# An antibody Fv against a Nitrosomonas DOMON domain-containing protein

The binder covered a patch of strands and loops on a DOMON domain-containing protein from Nitrosomonas. That surface offered an acidic loop, a hydrophobic cluster and an exposed stretch of backbone carrying an arginine. Every structure and binding outcome here came from prediction, and nothing was measured.

Target sequence: MKKLYLFVLLSLFSITSQAAGQFDGIYMISINGSVTNYVTLHENANTSQMIAAIIDPDPDTTWMALSGTRIGNTATFATIAGASAMDISLNIRADFNSNNPNPTATIISCVDGVNYSCRFPAGTTLNMIKIF

Starting Fv: VH: EVQLVESGGGLVQPGGSLRLSCAASGYITSKFYFNWVRQAPGKGLEWVGWIRRGNGATTYAADFKRRFTFSLDTSKSTAYLQMNSLRAEDTAVYYCAKLEIPGIVSDKEFNVWGQGTLVTVSS VL: DIQLTQSPSSLSASVGDRVTITCSASQDIGATLNWYQQKPGKAPKVLIYFTSFLESGVPSRFSGSGSGTDFTLTISSLQPEDFATYYCQQDHNFRYTFGQGTKVEIK

Structure prediction before any mutation:
């Protein structure tokens, strides 16, 4: 008498979903162990939209506002036209992980402005350290 | 297009005082720092400190805090270095410079140096 | 303040030689280390910033490496215009210091 147990493998194609606001906070941005900026993140509770403000460590603080979207553990951000003290155009991809205290970001593109220049090229990895 | 021009160097006796000027021209951003760097004859570069144009904040290298004072003119386009109680070892070319600033964004024109002004402290 | 020590203080080299200059920091400065070239009677000129990024217009024969406390400037094939004095400089915490310099002379 042969009993065949058929294990139905439920293929749950679930996108890893993180709760809105899970990655909100203030982060230090560093390259090779040197702090280069601070960033604040906020995610809209009802959409996948995120807002970021990148702040220079300079005592006479300058800033850029970015907007983006998050899908799972990945977000992309771009500078908001006309909403920056600096006239560059910056695109960043952030890679979050709920089990990793140090998420990473990558500069996807950075375009010089009239008065300001991009210091680091596309492909540069930024370490993010949550401080609040 | 940013240019820095130092002036006010000359011969002074030990114990005397001298004021150097650094005139900046061109587009000046909020991230502008007037750095002073000196170089004694045949010696290396020595950072003296900076004054920030936007708010007048200052930082001095430890060896200069007592005798050297930074200031700005009313327009904030000229920085001054007041040197007091001068010694023979203060003999140097004094540069005004805009140096590298931390952050992912820089001014379009940074790492700009003047040609320097010579200070000679001799009896 | 953070002290930077360069080695060697001077060296003699020929055109085409590979030249290596080191800079040691008295504490961990991450990657906040710049390299300058200075010719007699001239103001210094930045070559490399943030350890390894070339300033615009600087020839690719110049390269920088290191992190933390130990840094290296390399000239892969020395050219006649490269005979100069080289300085490392740190900008950690908006306080700056220079190394004592390395003079590169023609052999």
């Amino acid at each position: 008498m042969k009993k065949l147990y058929l294990f139905v493998l439920l293929s749950l194609f679930s996108i890893t979903s993180q709760a809105a606001g899970q990655f909100d906070g203030i982060y230090m941005i560093s390259i090779n162990g040197s702090v280069t900026n601070y960033v604040t993140l906020h995610e809209n509770a009802n959409t996948s939209q995120m807002i970021a403000a990148i702040i220079d460590p300079d005592p006479d603080t300058t800033w850029m506002a970015l907007s983006g979207t998050r899908i799972g553990n990945t977000a992309t951000f771009a500078t908001i036209a006309g909403a920056s003290a600096m006239d560059i155009s910056l695109n960043i991809r952030a890679d979050f992980n709920s089990n990793n205290p140090n998420p990473t970001a990558t500069i996807i593109s950075c375009v010089d402005g009239v008065n300001y220049s991009c210091r680091f090229p596309a492909g540069t990895t930024l370490n993010m350290i949550k401080i609040f | 297009e940013v240019q820095l021009v130092e002036s006010g160097g000359g011969l002074v006796q030990p114990g005397g005082s001298l004021r150097l000027s650094c005139a900046a021209s061109g587009y000046i951003t909020s991230k502008f720092y007037f750095n002073w760097v000196r170089q004694a004859p045949g010696k290396g570069l020595e950072w003296v400190g900076w004054i920030r144009r936007g708010n007048g904040a200052t930082t001095y290298a430890a060896d200069f805090k007592r005798r050297f004072t930074f200031s700005l003119d009313t327009s904030k386009s000229t920085a001054y270095l007041q040197m007091n109680s001068l010694r023979a070892e203060d003999t140097a070319v004094y540069y005004c410079a805009k140096l590298e600033i931390p952050g992912i964004v820089s001014d379009k024109e940074f790492n700009v140096w003047g040609q320097g002004t010579l200070v000679t402290v001799s009896s | 303040d953070i002290q930077l020590t360069q080695s060697p203080s001077s060296l003699s080299a020929s055109v085409g030689d590979r030249v290596t200059i080191t800079c040691s920091a008295s504490q961990d400065i991450g990657a906040t280390l710049n390299w300058y070239q200075q010719k007699p009677g001239k103001a210094p000129k930045v070559l490399i910033y943030f350890t390894s990024f070339l300033e615009s217009g600087v020839p690719s024969r110049f390269s920088g490496s290191g992190s933390g406390t130990d840094f290296t400037l390399t000239i892969s094939s020395l050219q006649p215009e490269d005979f100069a004095t080289y300085y490392c400089q740190q900008d950690h915490n908006f306080r700056y210091t220079f190394g004592q310099g390395t003079k590169v002379e023609i052999k």

Numbering runs sequentially along each chain, not by an antibody scheme. Binder residues are marked heavy or light, and all others are the target's. Each candidate was made from, and compared with, the parent sequence, meaning the best design up to that point.

## The hydrophobic cluster and its surroundings

With heavy V105->H and light G30->R, the binder was predicted to bind less readily. In CDR-H3, valine had packed against M64, M86, I88 and Y116, whereas histidine kept only M86 and Y116. The CDR-L1 arginine added a hydrogen bond to the G33 backbone. A polar ring probably suited the greasy cluster poorly, though neither change was tested alone.

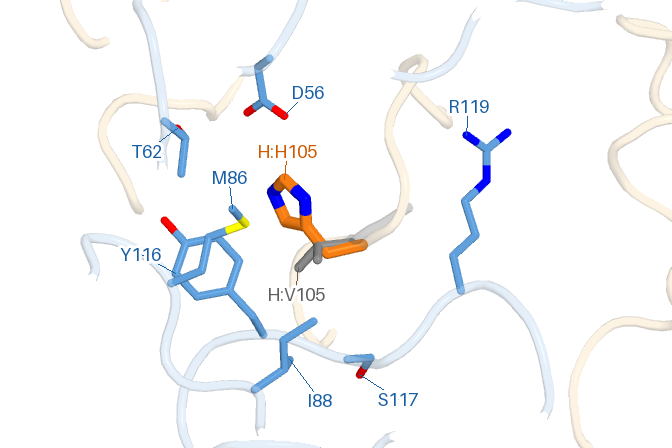
Heavy V105->H near M86, I88 and Y116, with the old side chain gray, the new one orange and target residues blue. Here and below, any dashes link polar atoms that lie close in one sampled model; the description keeps to bonds found in a majority of the models.

Predicted affinity improved after heavy G54->S and light T32->D. Both positions had only grazed the target. Now the CDR-H2 serine hydrogen-bonded to D60 and the CDR-L1 aspartate to S34. Each paired a hydroxyl with a carboxylate, so either could have helped, and both were carried forward.

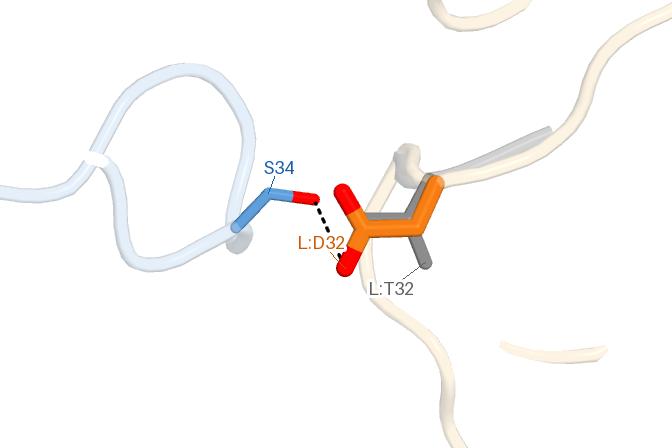
Light T32->D beside target S34.

In the candidate with light F50->E and light F94->M, modelled recognition was poorer. In CDR-L2, glutamate gained a salt bridge to R119 and stayed against F120, but gave up the ring's packing on I31 and S34. In CDR-L3, methionine let go of P57 and D58. The new charge pair apparently did not make up for the lost aromatic surface.

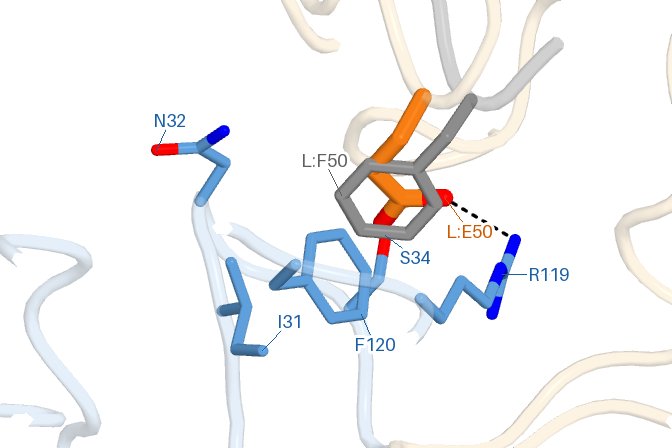
Light F50->E among I31, S34, R119 and F120.

Against the parent sequence, heavy S54->N ranked about equally for predicted binding, so serine stayed. Asparagine hardly reached D60, which suggested that the serine's hydrogen bond was not essential.

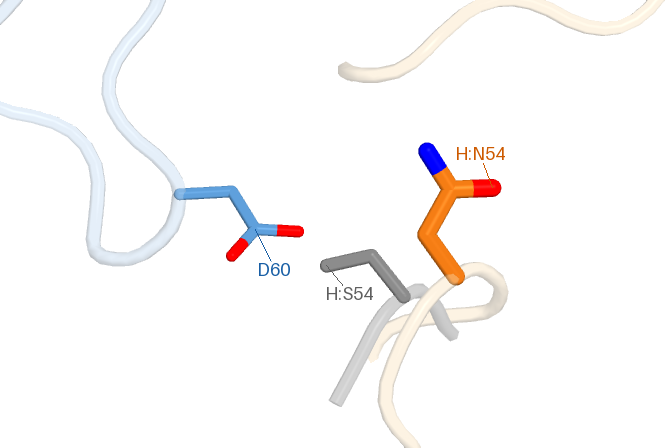
Heavy S54->N next to target D60.

## Around target R119 and S34

For heavy S106->V, computed binding was essentially unaltered. This CDR-H3 position kept its backbone hydrogen bond with S117, an interaction that needs no particular side chain. Valine's extra packing on S117 and R119 brought no evident benefit.

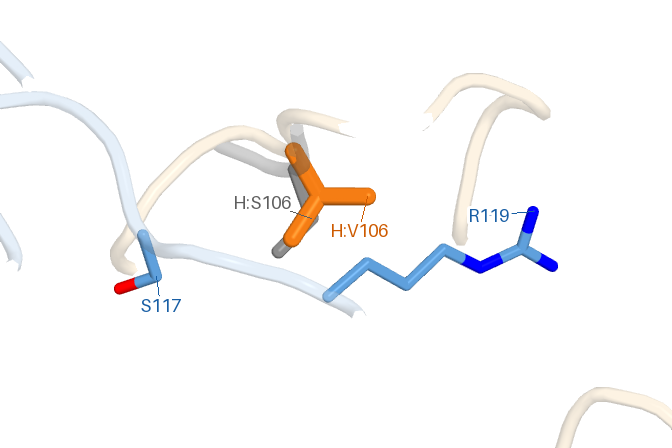
Heavy S106->V alongside S117 and R119.

Given heavy E100->D and light F94->V, the binder was expected to bind as before. The shorter CDR-H3 acid lost its salt bridge to R119, and valine lost the packing on P57 and D58. Both contacts looked dispensable, although new packing on R119 by heavy S106 and heavy F110 may have compensated. This also made light F50 the likelier source of the earlier setback.

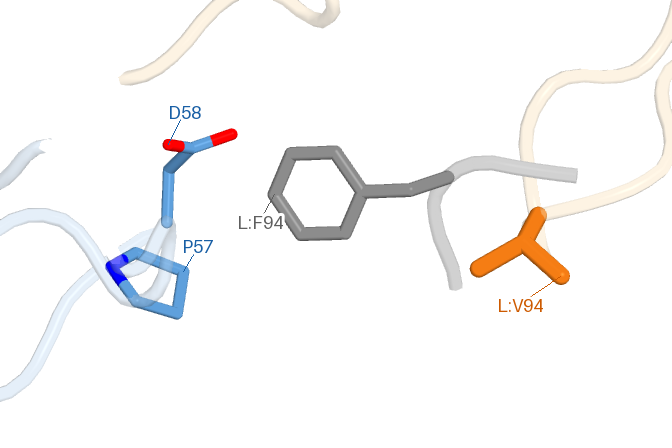
Light F94->V near P57 and D58.

Modelled affinity fell after light Y49->W and light F50->N. The framework tryptophan packed on R119 and F120, where tyrosine had made only slight contact with R119. Asparagine hydrogen-bonded to S34 but abandoned the packing on I31 and F120. A polar replacement for light F50 had again accompanied a decline, though again with a second change.

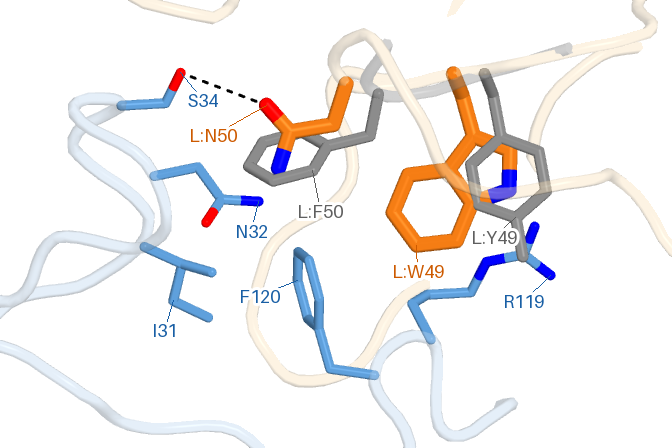
Light Y49->W and light F50->N with I31, S34, R119 and F120.

With light A31->Q, predicted recognition was poorer. Glutamine kept alanine's backbone hydrogen bond to S34 and added packing on N32 and S34. Elsewhere, light D32 lost its backbone bond to S34, and heavy E100 left R119 and sat near the like-charged D56. The larger side chain may have shifted the fit, but the contacts gave no clear cause.

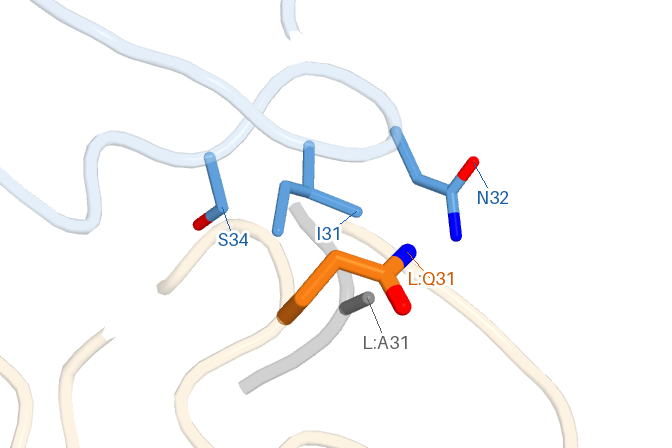
Light A31->Q near I31, N32 and S34.

The heavy E100->Y candidate ranked level with the parent sequence for predicted binding. Tyrosine made no lasting contact, so the salt bridge to R119 disappeared, while heavy K31 gained one to D58. As with aspartate, losing the glutamate seemed to cost little.

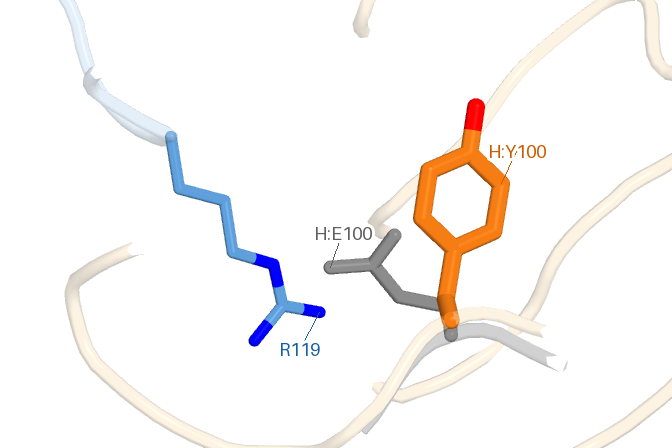
Heavy E100->Y with target R119.

For heavy S106->G, computed binding stayed about the same, and the change was not kept. Glycine held the backbone bond to S117 just as serine and valine had, supporting the idea that the main chain did the work here.

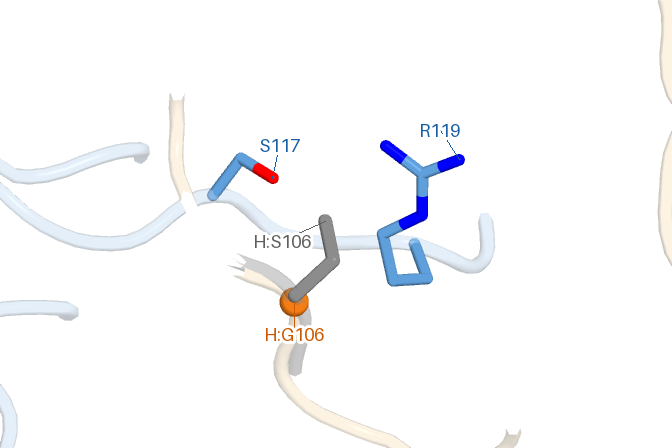
Heavy S106->G beside S117 and R119.

## CDR-H3 and the target backbone

With heavy I101->R, the binder was predicted to bind more readily. Isoleucine had merely brushed D58 and R119, whereas arginine hydrogen-bonded to the V35 backbone. Its long side chain can donate to a carbonyl that a hydrocarbon cannot satisfy, which plausibly explained the gain, even though heavy E100 lost its salt bridge. The change entered the parent sequence.

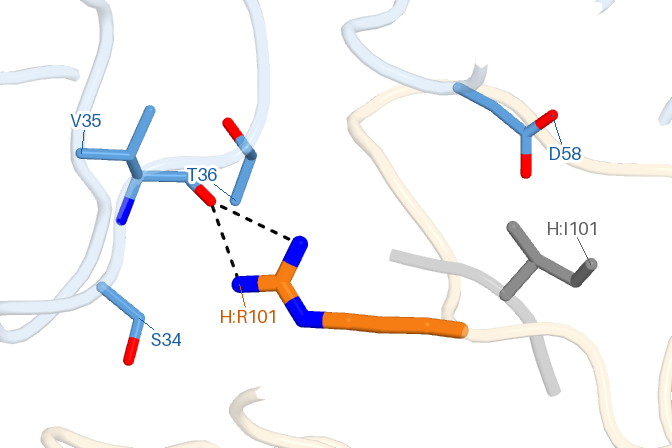
Heavy I101->R near S34, V35, T36 and D58.

Predicted affinity was reduced after heavy K108->Y. Tyrosine preserved the backbone bonds to N115 and R119 and packed along N115, Y116 and S117, but lost lysine's hydrogen bond to the G113 backbone and its packing on V114. A flexible, positively charged donor seemed to suit this loop better than a ring.

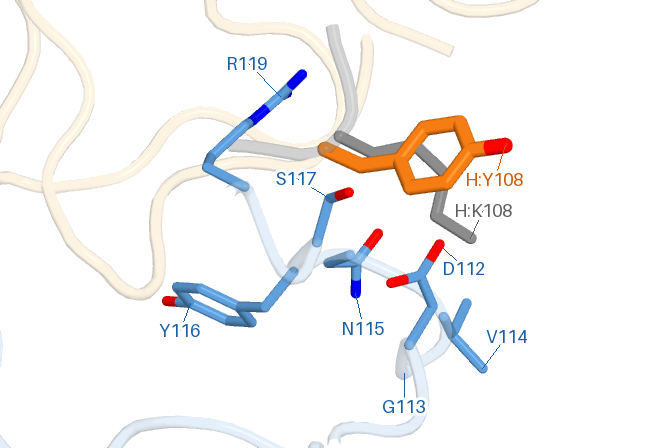
Heavy K108->Y along the target stretch from D112 to S117.

In the heavy R101->Y candidate, modelled recognition was poorer. Tyrosine packed on D58 and gave up the V35 hydrogen bond. The return of the salt bridge between heavy E100 and R119 did not rescue it, which strengthened the case for arginine's backbone contact.

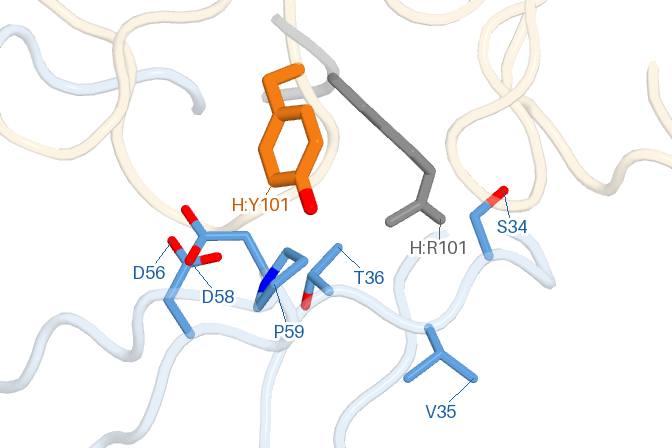
Heavy R101->Y with V35, D56, D58 and P59.

The candidate combining heavy S106->G and heavy F110->Y ranked above the parent sequence for predicted binding, and both changes were kept. Glycine retained the S117 backbone bond while shedding serine's contacts with R119. Tyrosine packed on R119 as phenylalanine had and added a hydrogen bond to it. Since glycine alone had been neutral in an earlier background, the new hydroxyl was the likelier contributor.

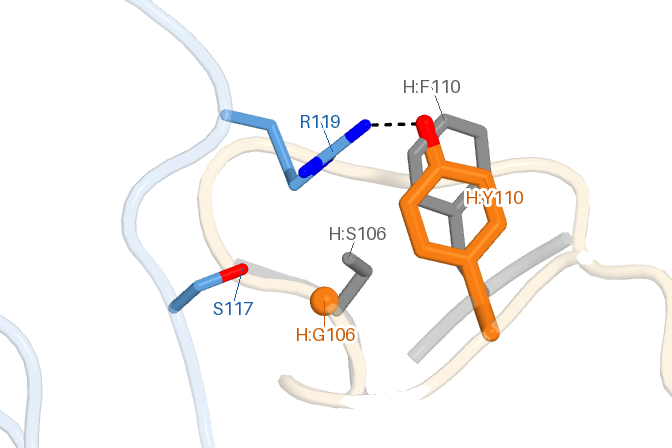
Heavy S106->G and heavy F110->Y around S117 and R119.

For heavy Y110->Q, computed binding was about unaltered, so tyrosine remained. Glutamine also packed on and hydrogen-bonded to R119, and it reached S117 too. The position appeared to value a polar partner for the arginine more than aromaticity.

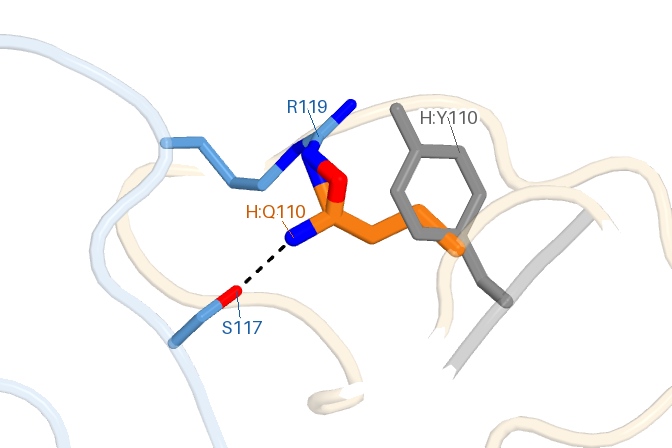
Heavy Y110->Q beside S117 and R119.

With heavy R101->M and heavy I104->N, the binder was predicted to bind far less readily. Methionine lost the V35 hydrogen bond. Isoleucine had packed on N37, L90 and L126 and made backbone bonds to N37 and R119, and asparagine exchanged all of this for packing on F120. A polar amide among leucines was probably costly, but the arginine's removal likely contributed too.

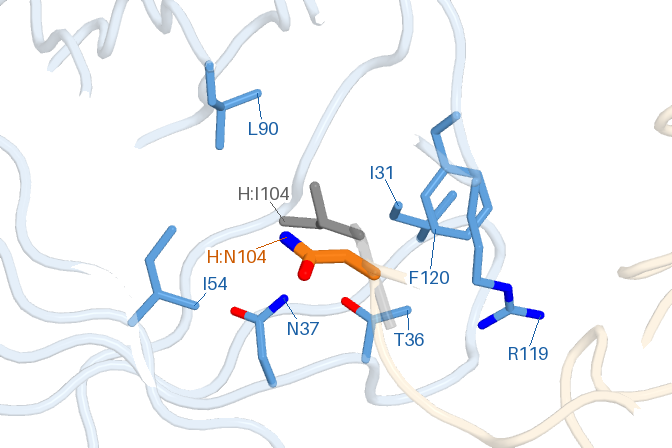
Heavy I104->N among N37, L90, R119 and F120.

Expected affinity was much the same after heavy D107->E and light F94->Y, and neither was kept. The longer acid packed on Y116, which aspartate had only skimmed, while tyrosine loosened the contact with P57 and D58. Both positions seemed peripheral.

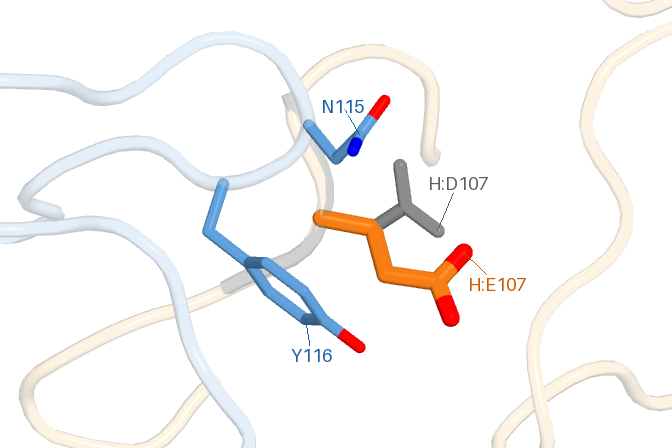
Heavy D107->E near N115 and Y116.

## What this target wants from a binder

The best design carried heavy G54->S, heavy I101->R, heavy S106->G, heavy F110->Y and light T32->D. Its predicted binding was far better than the starting design's, and its interface was modelled with confidence.

Final Fv: VH: EVQLVESGGGLVQPGGSLRLSCAASGYITSKFYFNWVRQAPGKGLEWVGWIRRSNGATTYAADFKRRFTFSLDTSKSTAYLQMNSLRAEDTAVYYCAKLERPGIVGDKEYNVWGQGTLVTVSS VL: DIQLTQSPSSLSASVGDRVTITCSASQDIGADLNWYQQKPGKAPKVLIYFTSFLESGVPSRFSGSGSGTDFTLTISSLQPEDFATYYCQQDHNFRYTFGQGTKVEIK

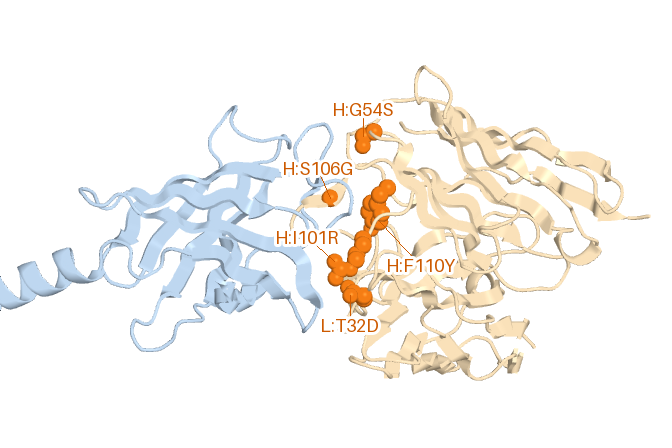
The final complex, with the target pale blue, the binder pale orange and side chains that differ from the start as orange spheres.

The predictions favored a CDR-H3 that laid its backbone along N115, S117 and R119, with hydrophobic heavy I104 and heavy V105 against L90, L126, M64, M86 and I88. They also favored aromatic light F50 over I31 and F120, although the evidence for these three positions came from paired changes.

Around that core, the preferred residues were heavy R101 for the V35 backbone, heavy K108 for the G113 backbone, and tyrosine or glutamine at heavy 110 for R119. Small light A31 and acidic light D32 suited S34, with the aspartate's benefit never separated from that of heavy S54. Heavy 54, 100, 106 and 107 and light 94 tolerated the substitutions tried.

The changes to avoid, by these predictions, were polar residues at the hydrophobic anchors, tyrosine in place of heavy R101 or heavy K108, glutamine at light 31, and trading aromatic packing for a salt bridge to R119.